# Side-chain preferences at a minibinder interface with an EthD domain

A tyrosine near the N terminus is the only aromatic residue in the site considered here, on an EthD domain-containing protein from Actinomycetes. It lies in a strand, beside a helical surface rich in alanine and other aliphatic residues. The binder is an 88-residue minibinder. All structures and binding outcomes here are computed predictions, not measurements.

Target sequence: MVYQLTALYHHPDDVAAFEKHYTETHVPLTLALPGIRSLDVQRLGPGLDGSEPAYHQVVTLTFDSAEAVAQALATPAGETVLADIPNAAPNGVEILAGEVRSHL

Starting binder sequence: DDDDDDDDERQARIVLRAVRSLLRLLADNGNDSQVDLIAAIIDVNIEEHGPAGSAERIVRLVRLILSNDPELLRRFDRAYERAAAELQ

Helix 2 of the binder runs from the target's Y3 along its A66 to A74 segment. Helix 3 meets the target's L73, E79, L82 and I85 and, with the following loop, reaches the strand bearing V93 to L96. Each design changes binder residues in the template, meaning the best design so far, and is compared with it.

## Helix 2 and the alanine-rich surface

The first design, I41M, replaces a helix 2 isoleucine that rests on the target's A70. The predicted effect is neutral, and the template stays. Methionine covers the same alanine, suggesting that this contact does not require a branched side chain. Elsewhere, the binder's S67 loses its hydrogen bond to the target's V93 backbone.

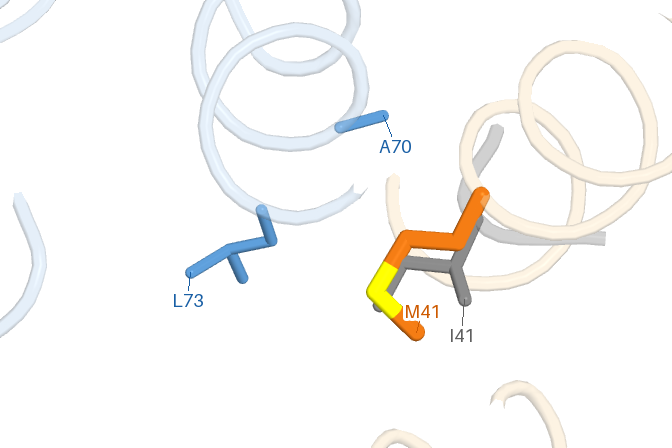
I41M, with the old side chain in gray, the new one in orange, and target residues A70 and L73 in blue. Here and below, any dashes link polar atoms that lie close in one sampled model; the discussion ignores those that don't recur across predictions.

One turn along, N45T alters an asparagine that only grazes the target's A74. Here the predicted effect is negative. Threonine makes equally little contact, while the binder's S33 and S67 lose hydrogen bonds to the target's Y3 and V93, respectively. The local contact does not explain this, although a β-branched residue may suit the helix less well.

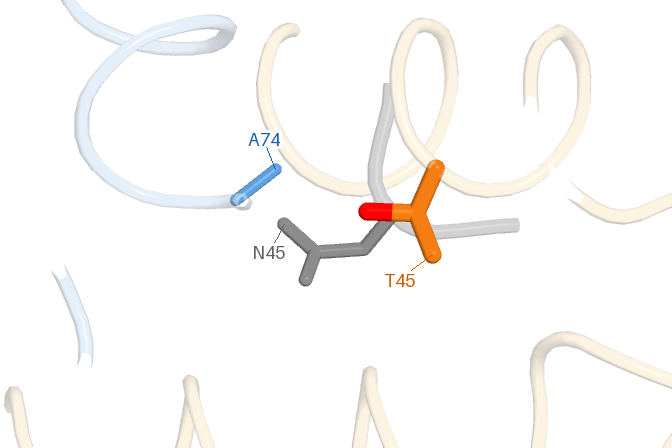
N45T beside target residue A74.

I41L again replaces the isoleucine over the target's A70. Its predicted effect is negligible, and isoleucine is retained. Leucine reaches the target's L73 as well as A70, but the bond from the binder's S67 to the target's V93 is lost. With three similarly sized hydrophobic residues faring alike, exact shape seems unimportant here.

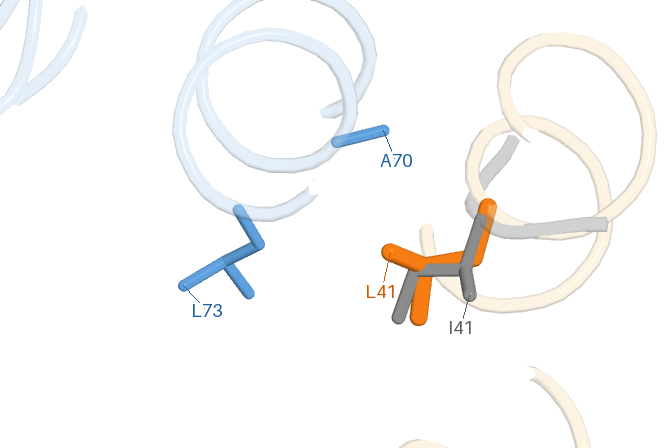
I41L with target residues A70 and L73.

## The hydrophobic centre and the adjoining strand

In helix 3, L61I and L64K together replace one leucine lying against the target's L73 and L82 and another against its I85 and I95. The pair has a negative predicted effect. No reliable bound arrangement emerges, so new contacts cannot be assigned. Burying a lysine among hydrocarbon side chains is probably costly, but the altered branching at position 61 could also contribute.

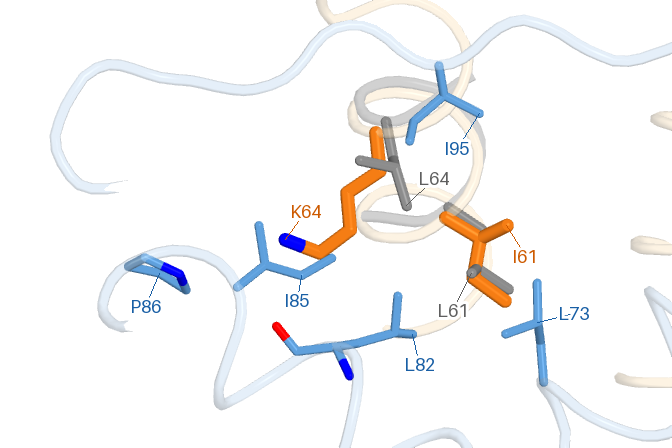
L64K and L61I laid onto the template's pose, with target residues L73, L82, I85, P86 and I95.

S67D changes the serine at the end of helix 3, which hydrogen bonds to the backbone of the target's V93 and I95. The predicted effect is negative, and the binder's placement becomes uncertain. A serine hydroxyl can donate a hydrogen bond, whereas a charged aspartate cannot and may be poorly accommodated beside the strand's carbonyl oxygens.

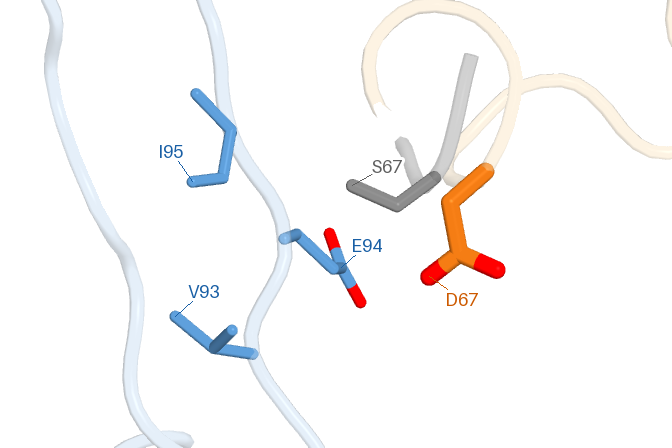
S67D with target residues V93, E94 and I95.

L64N puts asparagine in place of the leucine that touches the target's I85 and I95. This single change has a strongly negative predicted effect. The complex cannot be modelled with confidence, but a short polar amide would plausibly cover the two isoleucines poorly and give up water without finding new hydrogen-bonding partners.

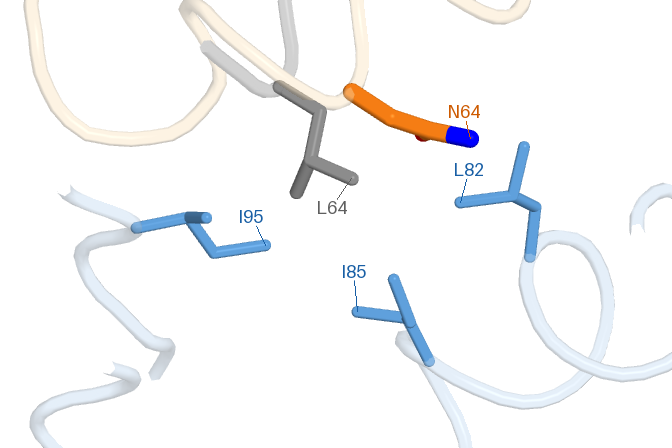
L64N with target residues L82, I85 and I95.

The next design combines A40Q, at a helix 2 alanine just within reach of the target's A66, E67 and A70, with L64I, at the leucine facing its I85 and I95. The predicted effect is strongly negative, with no dependable structure to inspect. Glutamine may crowd the closely approaching helices, or isoleucine may be the wrong shape despite being hydrophobic. The two possibilities cannot be separated.

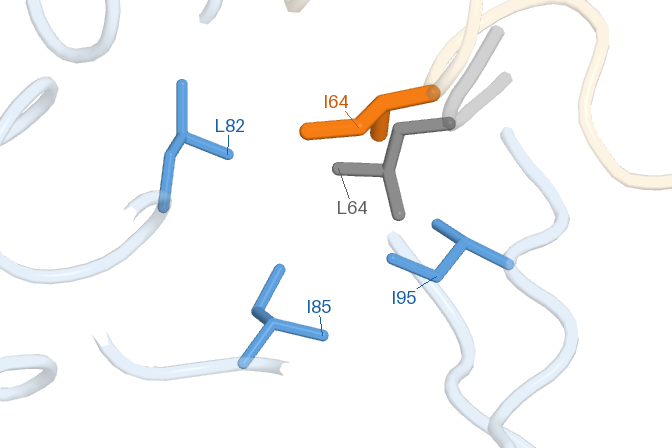
L64I with target residues L82, I85 and I95.

L37W and L61F introduce aromatic rings where one leucine contacts the target's A66 and V69 from helix 2 and another contacts its L73 and L82 from helix 3. A large negative effect is predicted, and the binder finds no well-defined position. Either ring, or both, may be too bulky for a space that leucine fills.

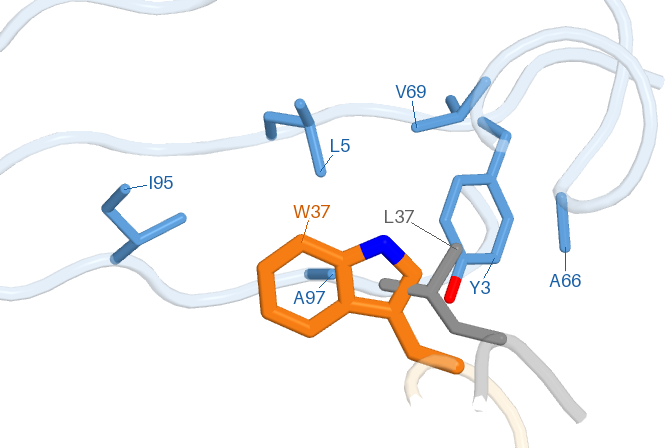
L37W among target residues Y3, L5, A66, V69, I95 and A97.

L37D is paired with S67Q, changing both the leucine on the target's A66 and V69 and the serine bonded to its V93 and I95 backbone. Together they have a strongly negative predicted effect and leave the bound geometry unresolved. Aspartate would bring charge to a nonpolar patch, and glutamine may be too long to reproduce serine's bonds, but neither is tested alone.

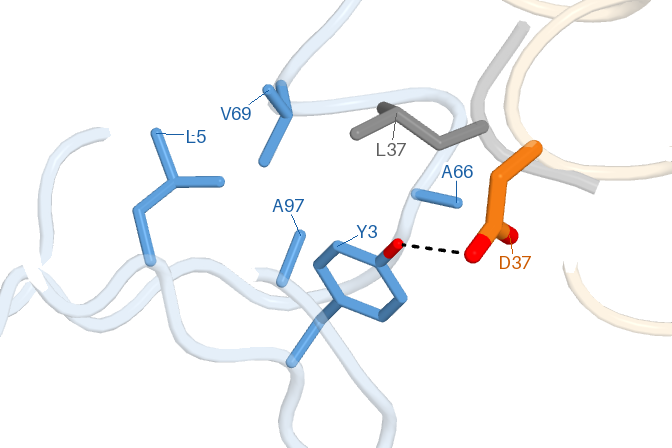
L37D among target residues Y3, L5, A66, V69 and A97.

D36Q and S67R replace a helix 2 aspartate that skims the target's A66 and the same strand-binding serine. The predicted effect is again large and negative, so the starting design remains the template. No trustworthy contacts are available. Arginine is a reasonable suspect, since every design with a larger residue at position 67 fares worse, although D36Q may share the cost.

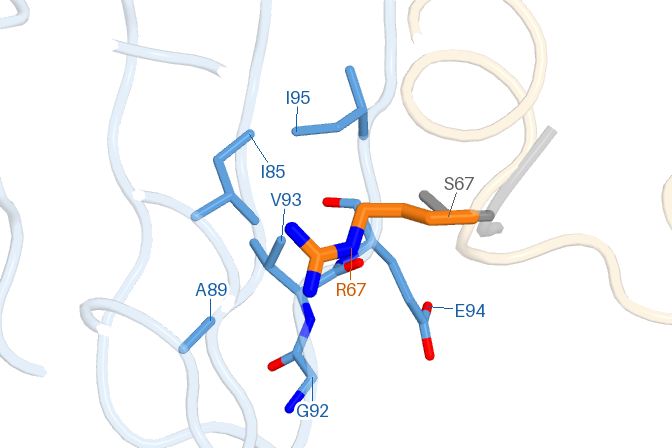
S67R laid onto the template's pose, with target residues I85, A89, G92, V93, E94 and I95.

## The loop after helix 3 and the helical faces

N68G removes the side chain of a loop asparagine that leans on the target's E94 and L96. The predicted effect is strongly positive, and this design becomes the template. G68 forms a backbone-to-backbone hydrogen bond with the target's I95. The binder's S33 and R57 gain bonds to the target backbone at E99 and L73, respectively, while its S67 loses the bond to V93. Glycine's small size and conformational freedom probably let the loop approach the strand closely enough to pair with it.

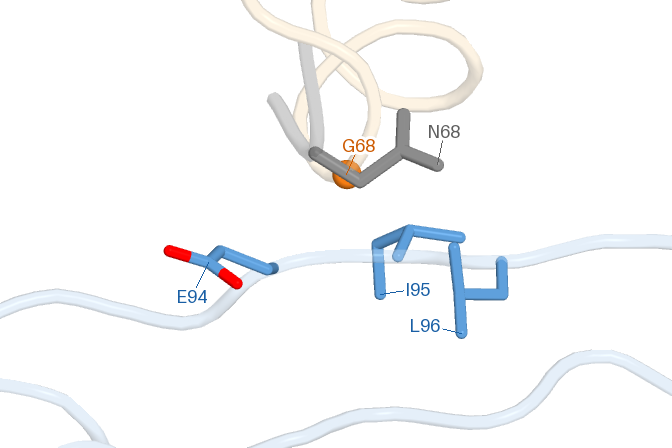
N68G with target residues E94, I95 and L96.

D36E lengthens the helix 2 aspartate that lies at the fringe of the target's A66. The predicted effect is neutral, so the change is not kept. Glutamate makes fuller contact with A66, but its carboxylate sits near the target's E99, and repulsion may offset the added packing.

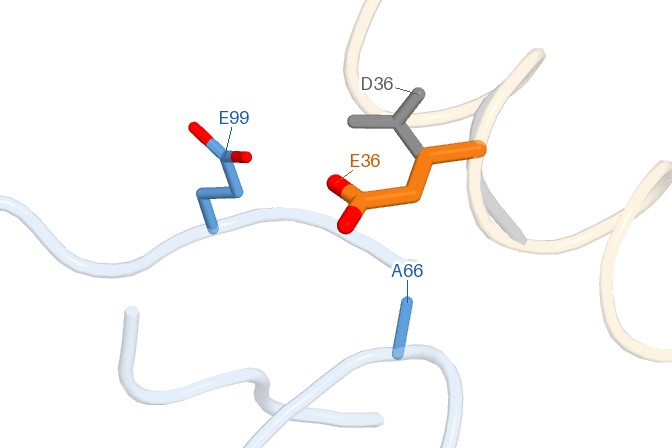
D36E with target residues A66 and E99.

E48R and L64F change a helix 2 glutamate with no persistent target partner and the helix 3 leucine on the target's I85 and I95. Their joint predicted effect is positive, and both enter the template alongside G68. R48 hydrogen bonds to the target's Q71, and F64 spans its L82, I85 and I95. Meanwhile, the binder's L61 loses contact with L82, and its R57 loses the bond to the target's L73 backbone. The broad ring may fill the hydrophobic patch more completely, but the gain could come from either change or both.

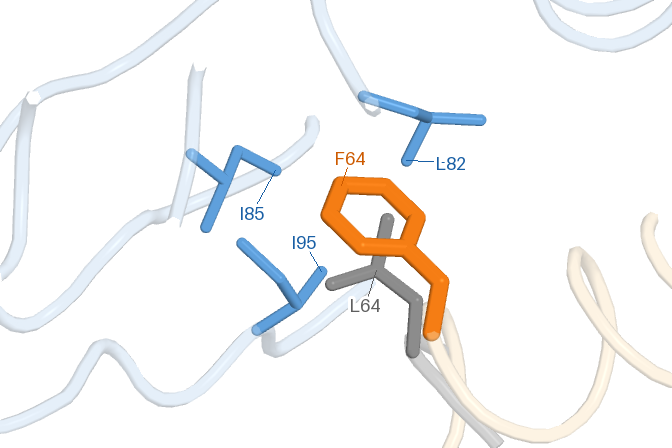
L64F with target residues L82, I85 and I95.

G68K places lysine at the loop glycine whose backbone pairs with the target's I95. A strongly negative effect is predicted, and the binder can no longer be placed reliably. As with the original asparagine, a side chain here probably hinders close approach to the strand.

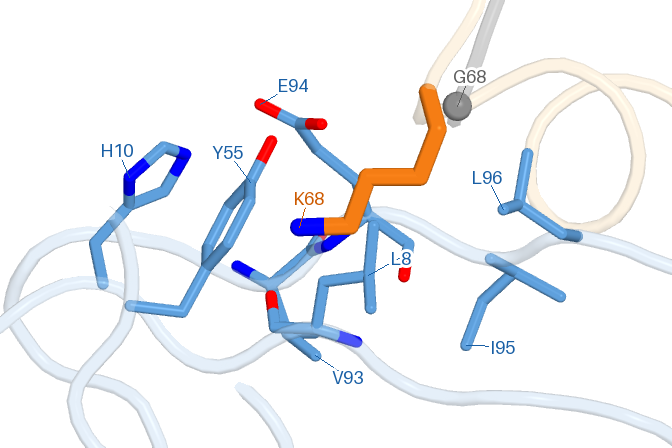
G68K laid onto the template's pose, with target residues L8, H10, Y55, V93, E94, I95 and L96.

In helix 2, L37E and A40R replace the leucine now touching the target's Y3, A66 and V69 and the alanine lightly brushing its A66, E67 and A70. The predicted effect is strongly negative, and no convincing complex results. Glutamate may be ill suited to the nonpolar patch, and arginine may lack room. Both readings agree with earlier designs, but neither position has been changed alone.

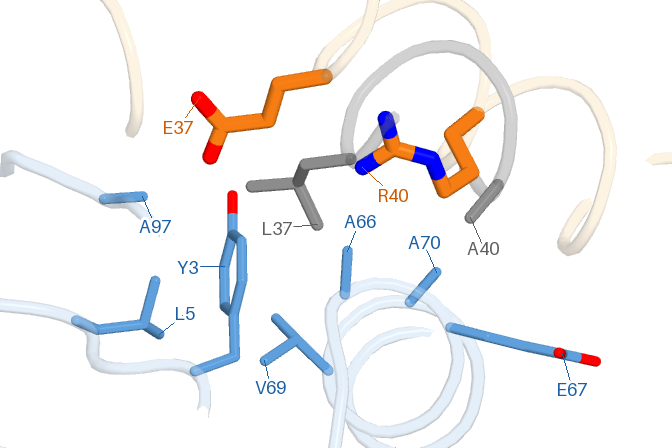
L37E and A40R with target residues Y3, L5, A66, E67, V69, A70 and A97.

F64L and G68N restore two starting residues, replacing the ring on the target's L82, I85 and I95 and the glycine bonded to its I95. The predicted effect is large and negative. L64 reaches only the two isoleucines, and N68 returns to the target's E94 and L96 without the backbone bond. The binder's S33 also stops packing against the target's E99. Renewed contacts from the binder's R60 and L61 to the target's E79 and L82, respectively, evidently do not compensate. Given the effect of N68G alone, losing glycine probably accounts for much of the decline.

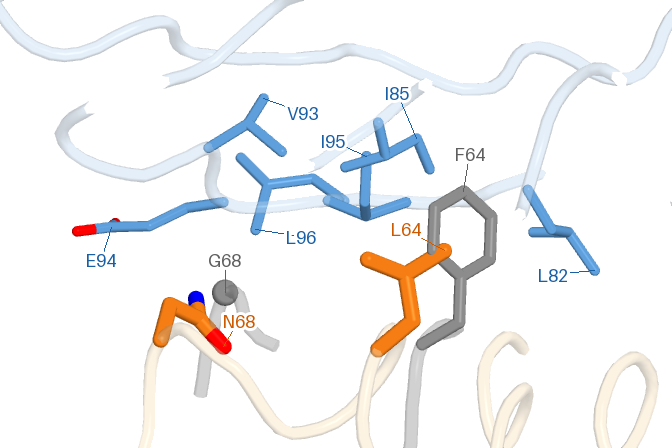
F64L and G68N with target residues L82, I85, V93, E94, I95 and L96.

## The charged edge of helix 3

R57Q replaces an arginine that forms a salt bridge with the target's E79. The predicted effect is essentially nil, and the template keeps arginine. Glutamine makes only glancing contact with the target's L73 and E79. The bridge therefore seems to contribute little, as is common when water competes for both charges.

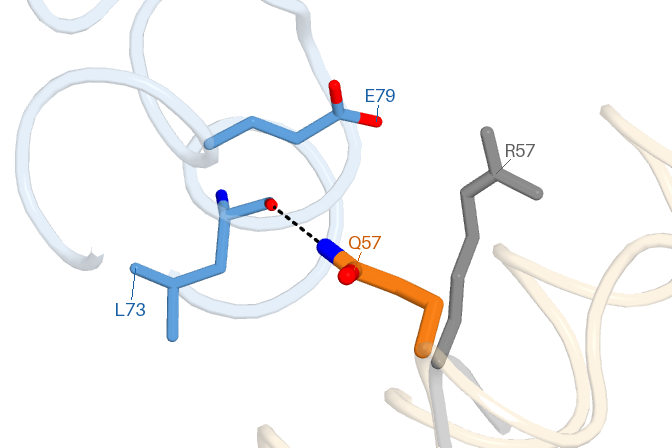
R57Q with target residues L73 and E79.

## The interface as a whole

The best design carries E48R, L64F and N68G. Relative to the start, their combined predicted effect is strongly positive, and the interface is modelled with confidence.

Final binder sequence: DDDDDDDDERQARIVLRAVRSLLRLLADNGNDSQVDLIAAIIDVNIERHGPAGSAERIVRLVRFILSGDPELLRRFDRAYERAAAELQ

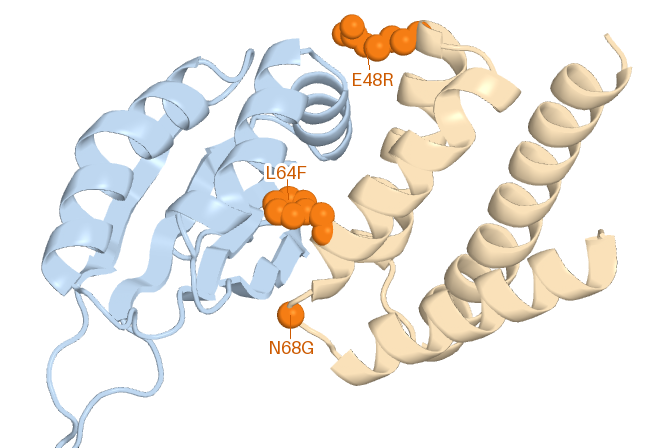
The final complex, with the target in pale blue, the binder in pale orange, and the side chains that differ from the start as orange spheres.

The predictions favor a binder that lies close against the target's strand at I95. Glycine at binder position 68 gives the clearest gain and bonds backbone to backbone, while serine at 67 adds a hydrogen bond to the same target residue. Larger or charged side chains are disfavored at both positions.

Beside that strand, the predictions favor hydrophobic cover for the target's L82, I85 and I95. Leucine at binder position 64 serves and asparagine does not, while phenylalanine does better when accompanied by R48, which bonds to the target's Q71. The binder's L37, L61 and A40 are best retained. Designs with charge or an aromatic ring at 37, isoleucine or phenylalanine at 61, lysine or isoleucine at 64, or long side chains at 40 all fare worse, though that evidence comes from paired changes.

Other binder positions are predicted to be more permissive. Position 41 accepts isoleucine, leucine or methionine, position 36 takes either acidic residue, and position 57 can do without its salt bridge, although threonine at 45 is best avoided.